The target is a DUF6314 domain-containing protein from Paracoccaceae: MTRAITDFEGSWQISRSIDDRFGGQKAAFEGTATLIPCQDGSWKWEESGYLTLGEDAPIKATRIYYWRPAPPQIEVFFEDGRPFHSFDPSGADTAAHWCDPDDYRAQYEFKDWPQWQAIWRVKGPLKDYEMISRYTRA

The starting binder is a nanobody of 118 residues: QVQLVESGGGLVQAGGSLRLSCAASGFTDFILVMAWFRRAPGKEREFVAAIRWKKKKKFYTDSVKGRFTISRDHAKNTVSLQMNSLRPEDTAVYYCATEISYPGDYYWGQGTRVTVSA

Structure prediction before any mutation:
């Protein structure tokens, strides 16, 4: 089955676990995301929820990315418009490369669609973490 | 939007001291790490020192251990770098950086120049 950016439209629940080895802590995020089309052909991905760092009280956290269709891929941009990565929404794997100065690797998994996940491995002078984001329809 | 403003750079003789400050504004609800990097003329930007915000755990590149001390003022969202026993090879533009999310980008300041004369 071929998926396109329109298959991601709407609301998602996010459960995210982080093993932050640089900081020596575990973190978790629980929240929601929405993907909504904009008039200029981009799509706004907006996350909102609560981040827990170790045993501390939860902190409200929000994040915006912009997605653009670039078949057979989706391009992802930071809120300020700088490119981040691209992924194939129909495939099992997407490698994202962003290197200044950190190395970001992402693996997207869609086998249980509409449940999906992204596994991030990030390494750099100030970063050493693995993050698993799991998404389900809200 | 997060903005970082460095201050405290200048000209100093070898063996002297300087204290750099970095103030964050436009702050979101959390900071993961604040750090100092430096770029010497003709070289790439390199890591100098960092502090994990919540636990105050500190990290230093080997060449500055024992000479530089990073510290924070949580109430003002300010990080400082006390630089003692300065050497000519410490001459660089010093940049403050912060990370506030997973996954996320660094936010960078504009830099403050430190020149150490023989």
């Amino acid at each position: 089955m071929t998926r396109a950016i329109t298959d991601f439209e709407g609301s998602w629940q996010i459960s995210r676990s982080i093993d932050d080895r640089f900081g020596g802590q575990k973190a978790a995020f629980e929240g929601t995301a929405t993907l909504i089309p904009c008039q200029d052909g981009s799509w706004k991905w907006e996350e909102s929820g609560y981040l827990t760092l170790g045993e501390d009280a939860p902190i409200k956290a929000t994040r915006i990315y912009y997605w653009r269709p670039a078949p057979p891929q989706i391009e992802v941009f930071f809120e300020d418009g700088r490119p981040f990565h691209s992924f194939d929404p129909s495939g099992a794997d997407t490698a994202a490369h962003w290197c200044d100065p950190d190395d970001y690797r992402a693996q997207y998994e869609f086998k249980d669609w509409p449940q999906w996940q992204a596994i991030w491995r990030v390494k750099g002078p100030l970063k050493d973490y693995e993050m698993i984001s799991r998404y389900t329809r809200a | 939007q997060v903005q970082l403003v460095e201050s405290g750079g200048g000209l100093v003789q070898a063996g002297g001291s300087l204290r750099l400050s970095c103030a964050a504004s436009g702050f979101t609800d959390f900071i993961l790490v604040m750090a100092w990097f430096r770029r010497a003329p003709g070289k790439e930007r390199e890591f100098v020192a960092a502090i994990r915000w919540k636990k105050k755990k500190k990290f230093y590149t080997d060449s500055v251990k024992g000479r530089f001390t990073i510290s924070r003022d949580h109430a003002k969202n300010t990080v400082s770098l006390q630089m003692n026993s300065l050497r000519p090879e410490d001459t660089a533009v010093y940049y403050c950086a912060t990370e506030i999310s997973y996954p996320g980008d660094y936010y960078w300041g504009q830099g403050t120049r430190v020149t150490v004369s023989a």

The site spans several target strands and their connecting loops, mixing hydrophobic residues such as F22, F78, L126 and Y129 with charged ones such as D20, R63, R82, D102 and K127. Numbering runs sequentially along each chain, with no antibody scheme. All structures and binding effects here are model predictions, so experiments might show something different.

Each mutant is built on the baseline, the best design so far, and compared with it. Edits always refer to the binder.

## E99H, P103W and Y107N

Is binding impaired by E99H, P103W and Y107N in CDR3? No, it's predicted to be preserved. Binder H99 touches target K127 without the old salt bridge, and W103 trades proline's largely aromatic surroundings for target R63. A new salt bridge from binder D29 to that arginine may compensate.

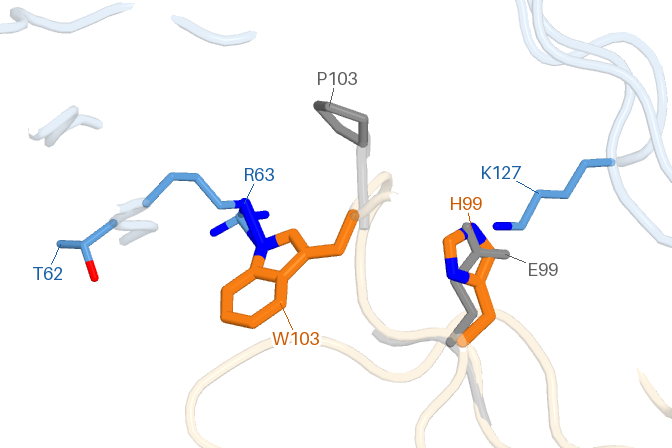
P103W and E99H near target T62, R63 and K127, with the old binder laid onto the new pose (old side chains gray, new ones orange, target residues blue). Throughout, dashed lines are the polar contacts of just the one model drawn; the text counts only contacts that most of the models share.

## F59V, E99K and Y107E

Is the F59V, E99K, Y107E mutant a stronger or weaker binder than the baseline? Weaker, the model predicts, and it cannot be placed reliably. Binder F59 rests on target F22, and E99 pairs with target K127, so lost packing and charge repulsion are both plausible causes.

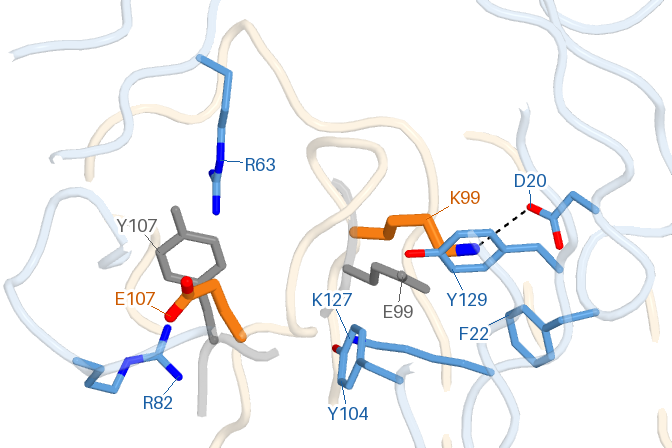
E99K and Y107E, with target residues including R63, R82 and K127.

## F30D

True or false: F30D strengthens binding. False; predicted binding is essentially unchanged. This CDR1 phenylalanine lies against target L51, I59 and A61, while aspartate reaches only I59. The ring appears to contribute little.

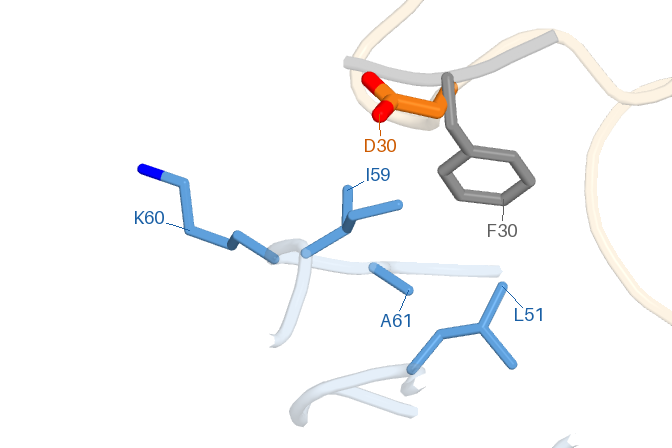
F30D beside target L51, I59, K60 and A61.

## F30A, I100V and Y106D

Do F30A, I100V and Y106D impair binding? No, it holds up in the model. Binder D106 replaces tyrosine's packing with a salt bridge to target K127 but sits near the target's acidic D102. New backbone hydrogen bonds, including one from binder V100 to target R63, may offset that and the packing lost with F30A.

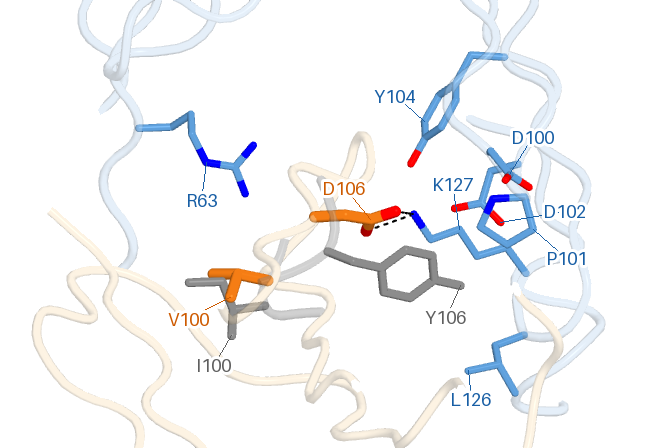
Y106D and I100V, with target R63, D102, L126 and K127.

## S101Q, Y102F and D105E

Do S101Q, Y102F and D105E make a stronger or weaker binder? A weaker one by prediction, with no dependable pose. In the baseline, binder S101 and Y102 hydrogen-bond to target R63 and D20 respectively, and D105 pairs with target R82. Longer side chains or the missing hydroxyl could upset this fit.

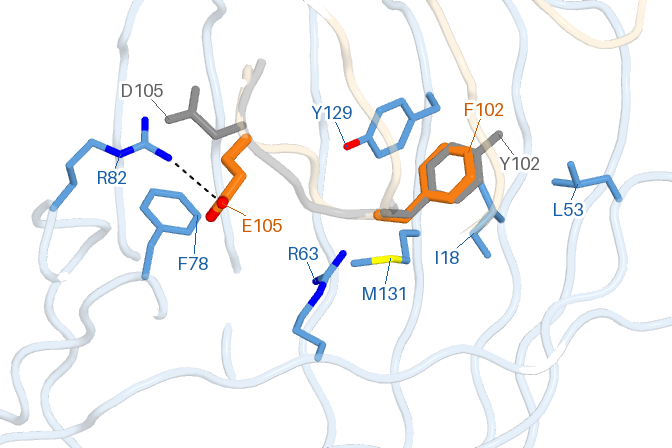
Y102F and D105E, with target I18, F78, R82 and Y129.

## Y102R, D105S and Y106R

True or false: Y102R, D105S and Y106R improve binding. False; computed binding gets far weaker, and no trustworthy pose emerges. Two packed tyrosines become arginines and an acid disappears, which probably leaves CDR3 too positive for target R63, R82 and K127.

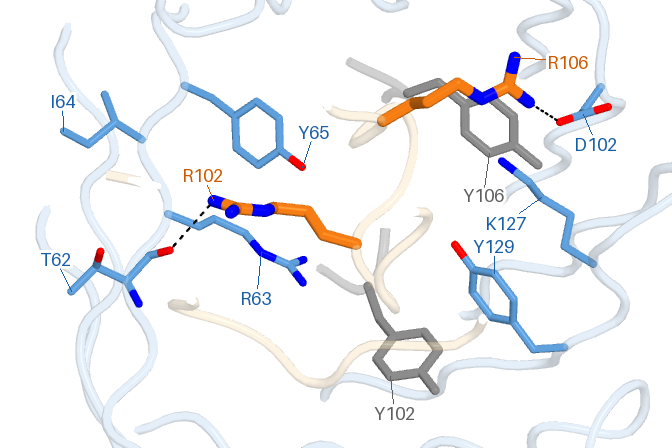
Y102R and Y106R, with target R63, D102, K127 and Y129.

## K54R

Is binding impaired by K54R in CDR2? No, it's expected to stay about the same. Lysine and arginine both form a salt bridge with target D56, so either positive group seems to serve.

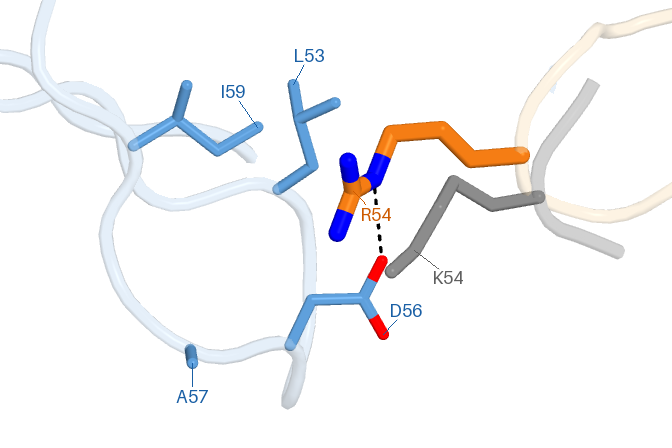
K54R beside target L53, D56, A57 and I59.

## A35L, R52I and E99Y

Is the A35L, R52I, E99Y mutant stronger or weaker? Neither; it's modelled about on par with the baseline. Salt bridges to target D20 and K127 vanish, but both edited positions keep their packing, and binder L35 settles against target L126. Those bridges may be dispensable, or the added contact may cover their loss.

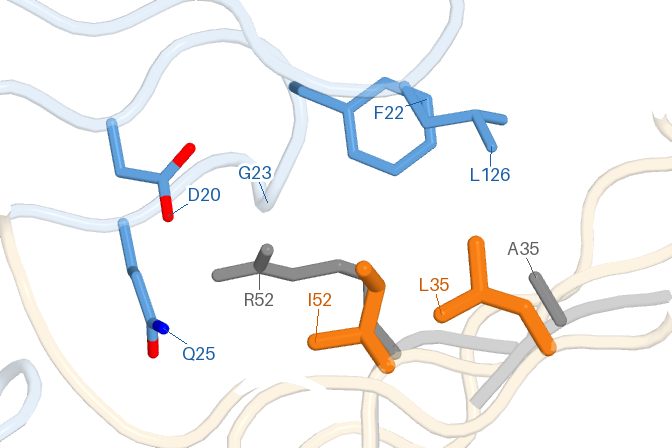
R52I and A35L near target D20, F22, G23 and L126.

## K55Y, F59Y and Y102I

True or false: K55Y, F59Y and Y102I strengthen binding. False; the prediction hardly moves. Binder I102 still meets target I18 and Y129 but gives up the hydrogen bond to D20. Binder Y55 gains one to target Q25, perhaps balancing the loss, and Y59 stays on target F22.

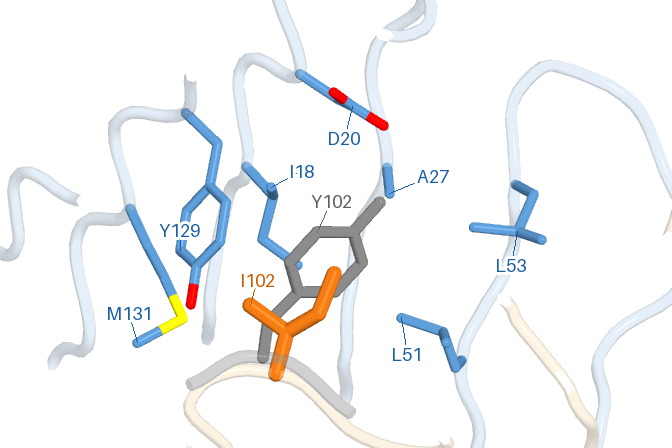
Y102I among target I18, D20, A27 and Y129.

## D29L, R52S and K54R

Is binding impaired by D29L, R52S and K54R? Not at all; it's predicted to be enhanced, and this mutant replaces the starting design as the baseline. The contacts don't explain the gain: binder L29 only grazes the target, and positions 52 and 54 lose their salt bridges to target D20 and D56. K54R alone is neutral, which points to the other edits or the combination.

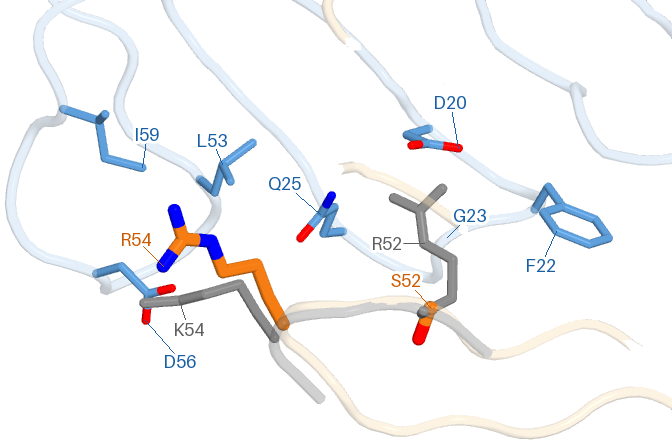
R52S and K54R near target D20, F22, L53 and D56.

## Y102L, P103W and G104W

Do Y102L, P103W and G104W give a stronger or weaker binder? Weaker, according to the model. All three find partners: L102 against target I18 and Y129, W103 among target Y65, F84, W120 and M131, and W104 on target R63. But position 103 loses its backbone hydrogen bonds to target R63 and Y65, and adjacent tryptophans may strain a loop shaped by proline and glycine.

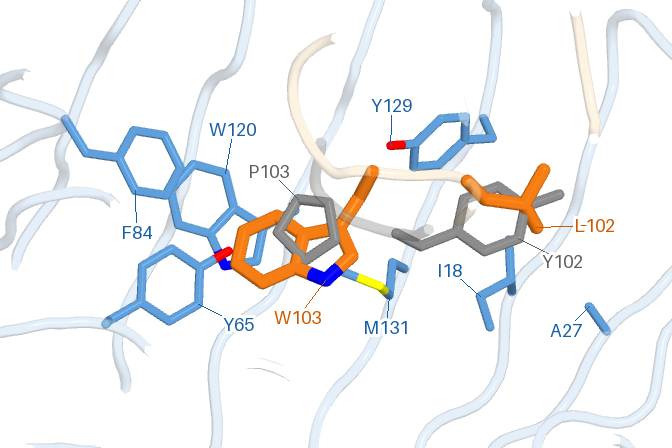
P103W and Y102L among target I18, Y65, F84, W120 and Y129.

## A50R, S52R and D105S

True or false: A50R, S52R and D105S strengthen binding. False; predicted binding falls sharply, leaving no reliable pose. S52R merely restores the original residue, so suspicion falls more on A50R, a bulky charge beside target L126, and D105S, which removes the acid paired with target R82.

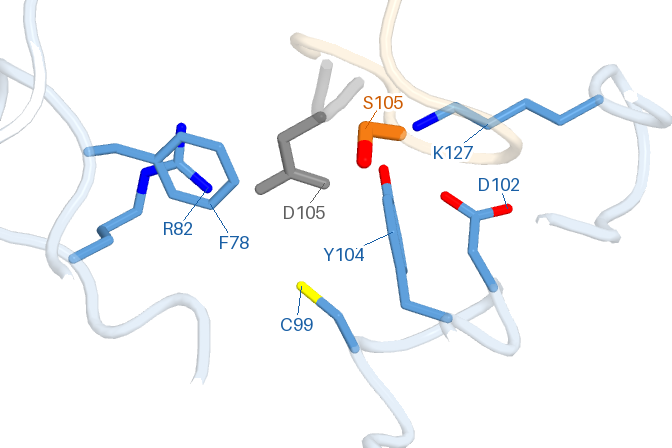
D105S near target F78 and R82, with the mutant laid onto the earlier design's pose.

## Y106D

Does Y106D alone impair binding? Yes, the model says it does. A hydrogen bond to target D102 becomes an encounter between like charges, though a salt bridge to target K127 forms. The binder also shifts, and its Y102 loses hold of target I18 and D20. The same edit was tolerated alongside F30A and I100V, so its cost seems to depend on context.

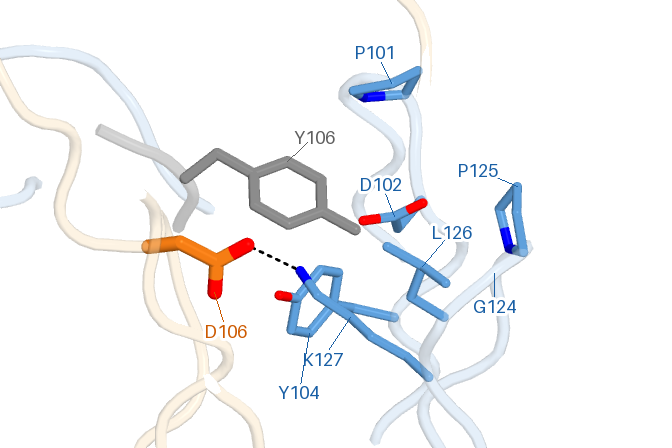
Y106D beside target P101, D102, L126 and K127.

## P103R

Is the P103R mutant stronger or weaker than the baseline? Stronger by prediction, so the edit is carried forward. Arginine keeps the backbone hydrogen bonds to target R63 and Y65, adds a hydrogen bond to the backbone of T62, and lies along R63 instead of F84 and M131. The pose moves too, bringing binder L32 onto target Y129, so the benefit may extend beyond one side chain.

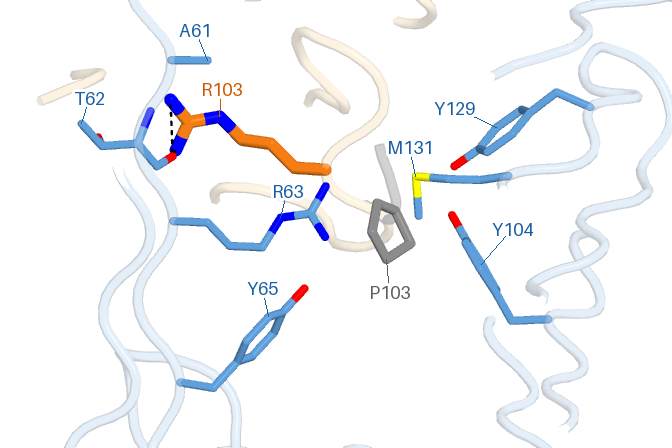
P103R near target T62, R63, Y65 and M131.

## K57R, E99V and D105L

True or false: K57R, E99V and D105L strengthen binding. True; computed binding improves, and all three join the baseline. Binder R57 hydrogen-bonds to the backbone of target R21 and F22, where lysine only leaned on F22. Binder V99 exchanges polar bonds for packing on target L126 and K127, and L105 touches target R82 as well as F78.

Lysine and arginine have long hydrocarbon stems, which may explain why nonpolar partners suit them. With three edits and another shift in pose, no single edit gets the credit.

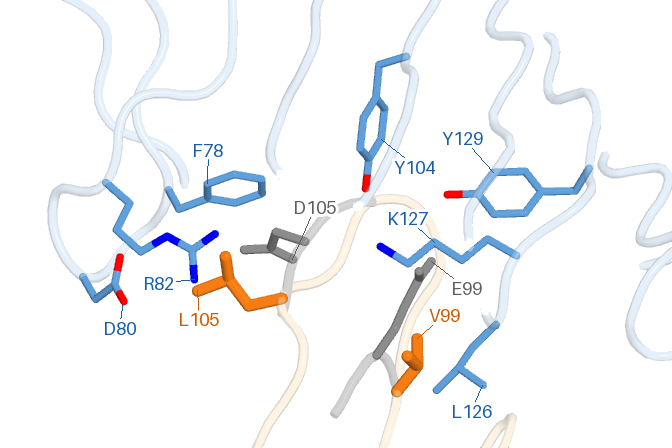
E99V and D105L near target F78, R82, L126 and K127.

## F30G

Is binding impaired by F30G? No, it's preserved in the model. Glycine gives up the ring's contacts with target L51, L53 and I59, again suggesting that this patch adds little.

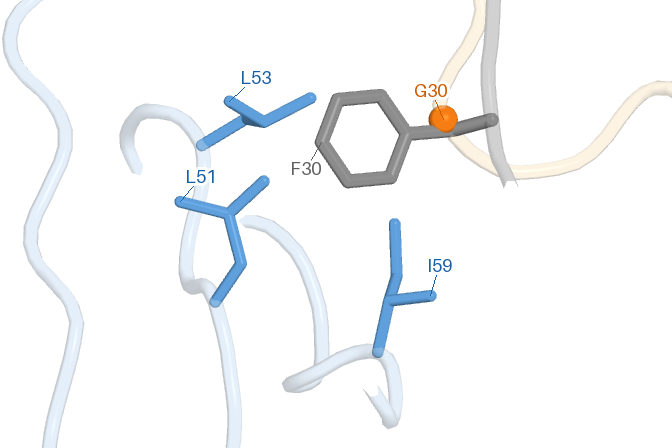
F30G beside target L51, L53 and I59.

## L29H, A35K and Y106T

Do L29H, A35K and Y106T make the binder stronger or weaker? Far weaker in the prediction, which finds no convincing pose. A35K puts a charge where alanine meets target L126, and Y106T removes a ring that spans target P101, D102, L126 and K127. Either seems a likelier cause than L29H, since binder L29 hardly reaches the target.

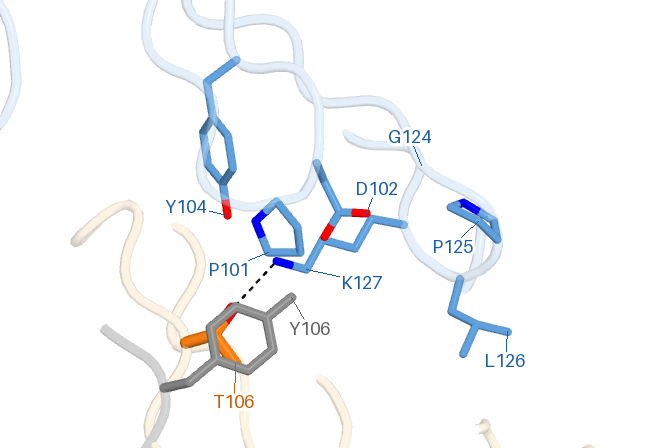
Y106T, with target P101, D102, L126 and K127.

## R103E, L105D and Y106D

True or false: R103E, L105D and Y106D strengthen binding. False; it's predicted to get much weaker. The new acids form salt bridges with target R63, R82 and K127 respectively. Yet binder D105 lies near target D80, and D106 near target D102, while the tyrosine's packing and the bridge from R103 to target E47 are gone. Repulsion and the cost of burying charge probably outweigh the new pairs.

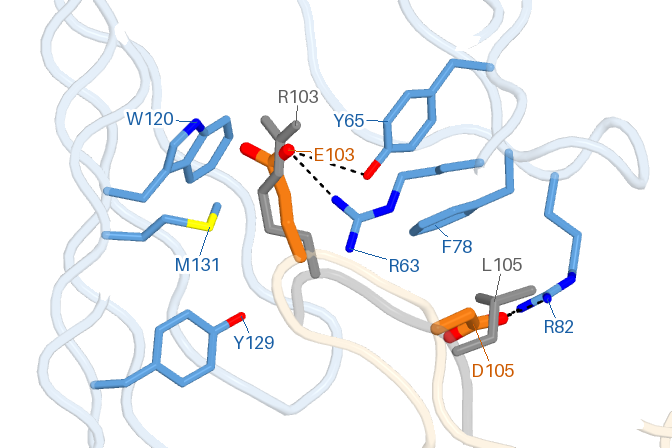
R103E and L105D among target R63, Y65, F78, R82 and W120.

## What this target wants

The best design carries D29L, R52S, K54R, K57R, E99V, P103R and D105L. It is predicted to bind far better than the start, with a confidently modelled interface.

Its sequence is: QVQLVESGGGLVQAGGSLRLSCAASGFTLFILVMAWFRRAPGKEREFVAAISWRKKRKFYTDSVKGRFTISRDHAKNTVSLQMNSLRPEDTAVYYCATVISYRGLYYWGQGTRVTVSA

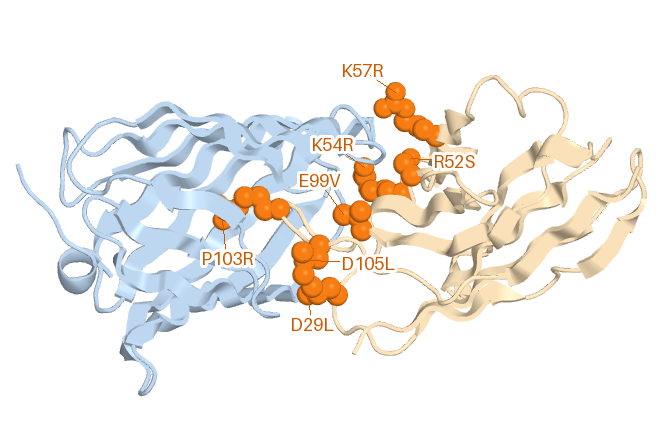
The final complex, with the target pale blue, the binder pale orange and side chains that differ from the start as orange spheres.

The predictions favor an interface carried by CDR3. Binder Y102 covers target I18 and Y129 and hydrogen-bonds to D20, though isoleucine is tolerated there in one combination. At binder 103, arginine beats proline; in the final pose it reaches target E47 amid Y65, F84 and W120, with its backbone bonded to R63 and Y65. The favored loop keeps glycine at 104 and tyrosine at 106, against target D102, L126 and K127.

Nonpolar side chains at binder 99 and 105 and arginine at 57 are favored as a set. Binder V33, A35, F37 and F47 give target L126 a nonpolar surround, while position 30 accepts very different residues and 54 takes lysine or arginine.

The predictions argue against loading CDR3 with acids, replacing both of its contacting tyrosines with arginine, crowding its tip with tryptophans, or placing positive charges beside target L126, though each warning comes from combined edits. Despite the site's many charges, they tend to favor good packing and backbone hydrogen bonds over extra salt bridges.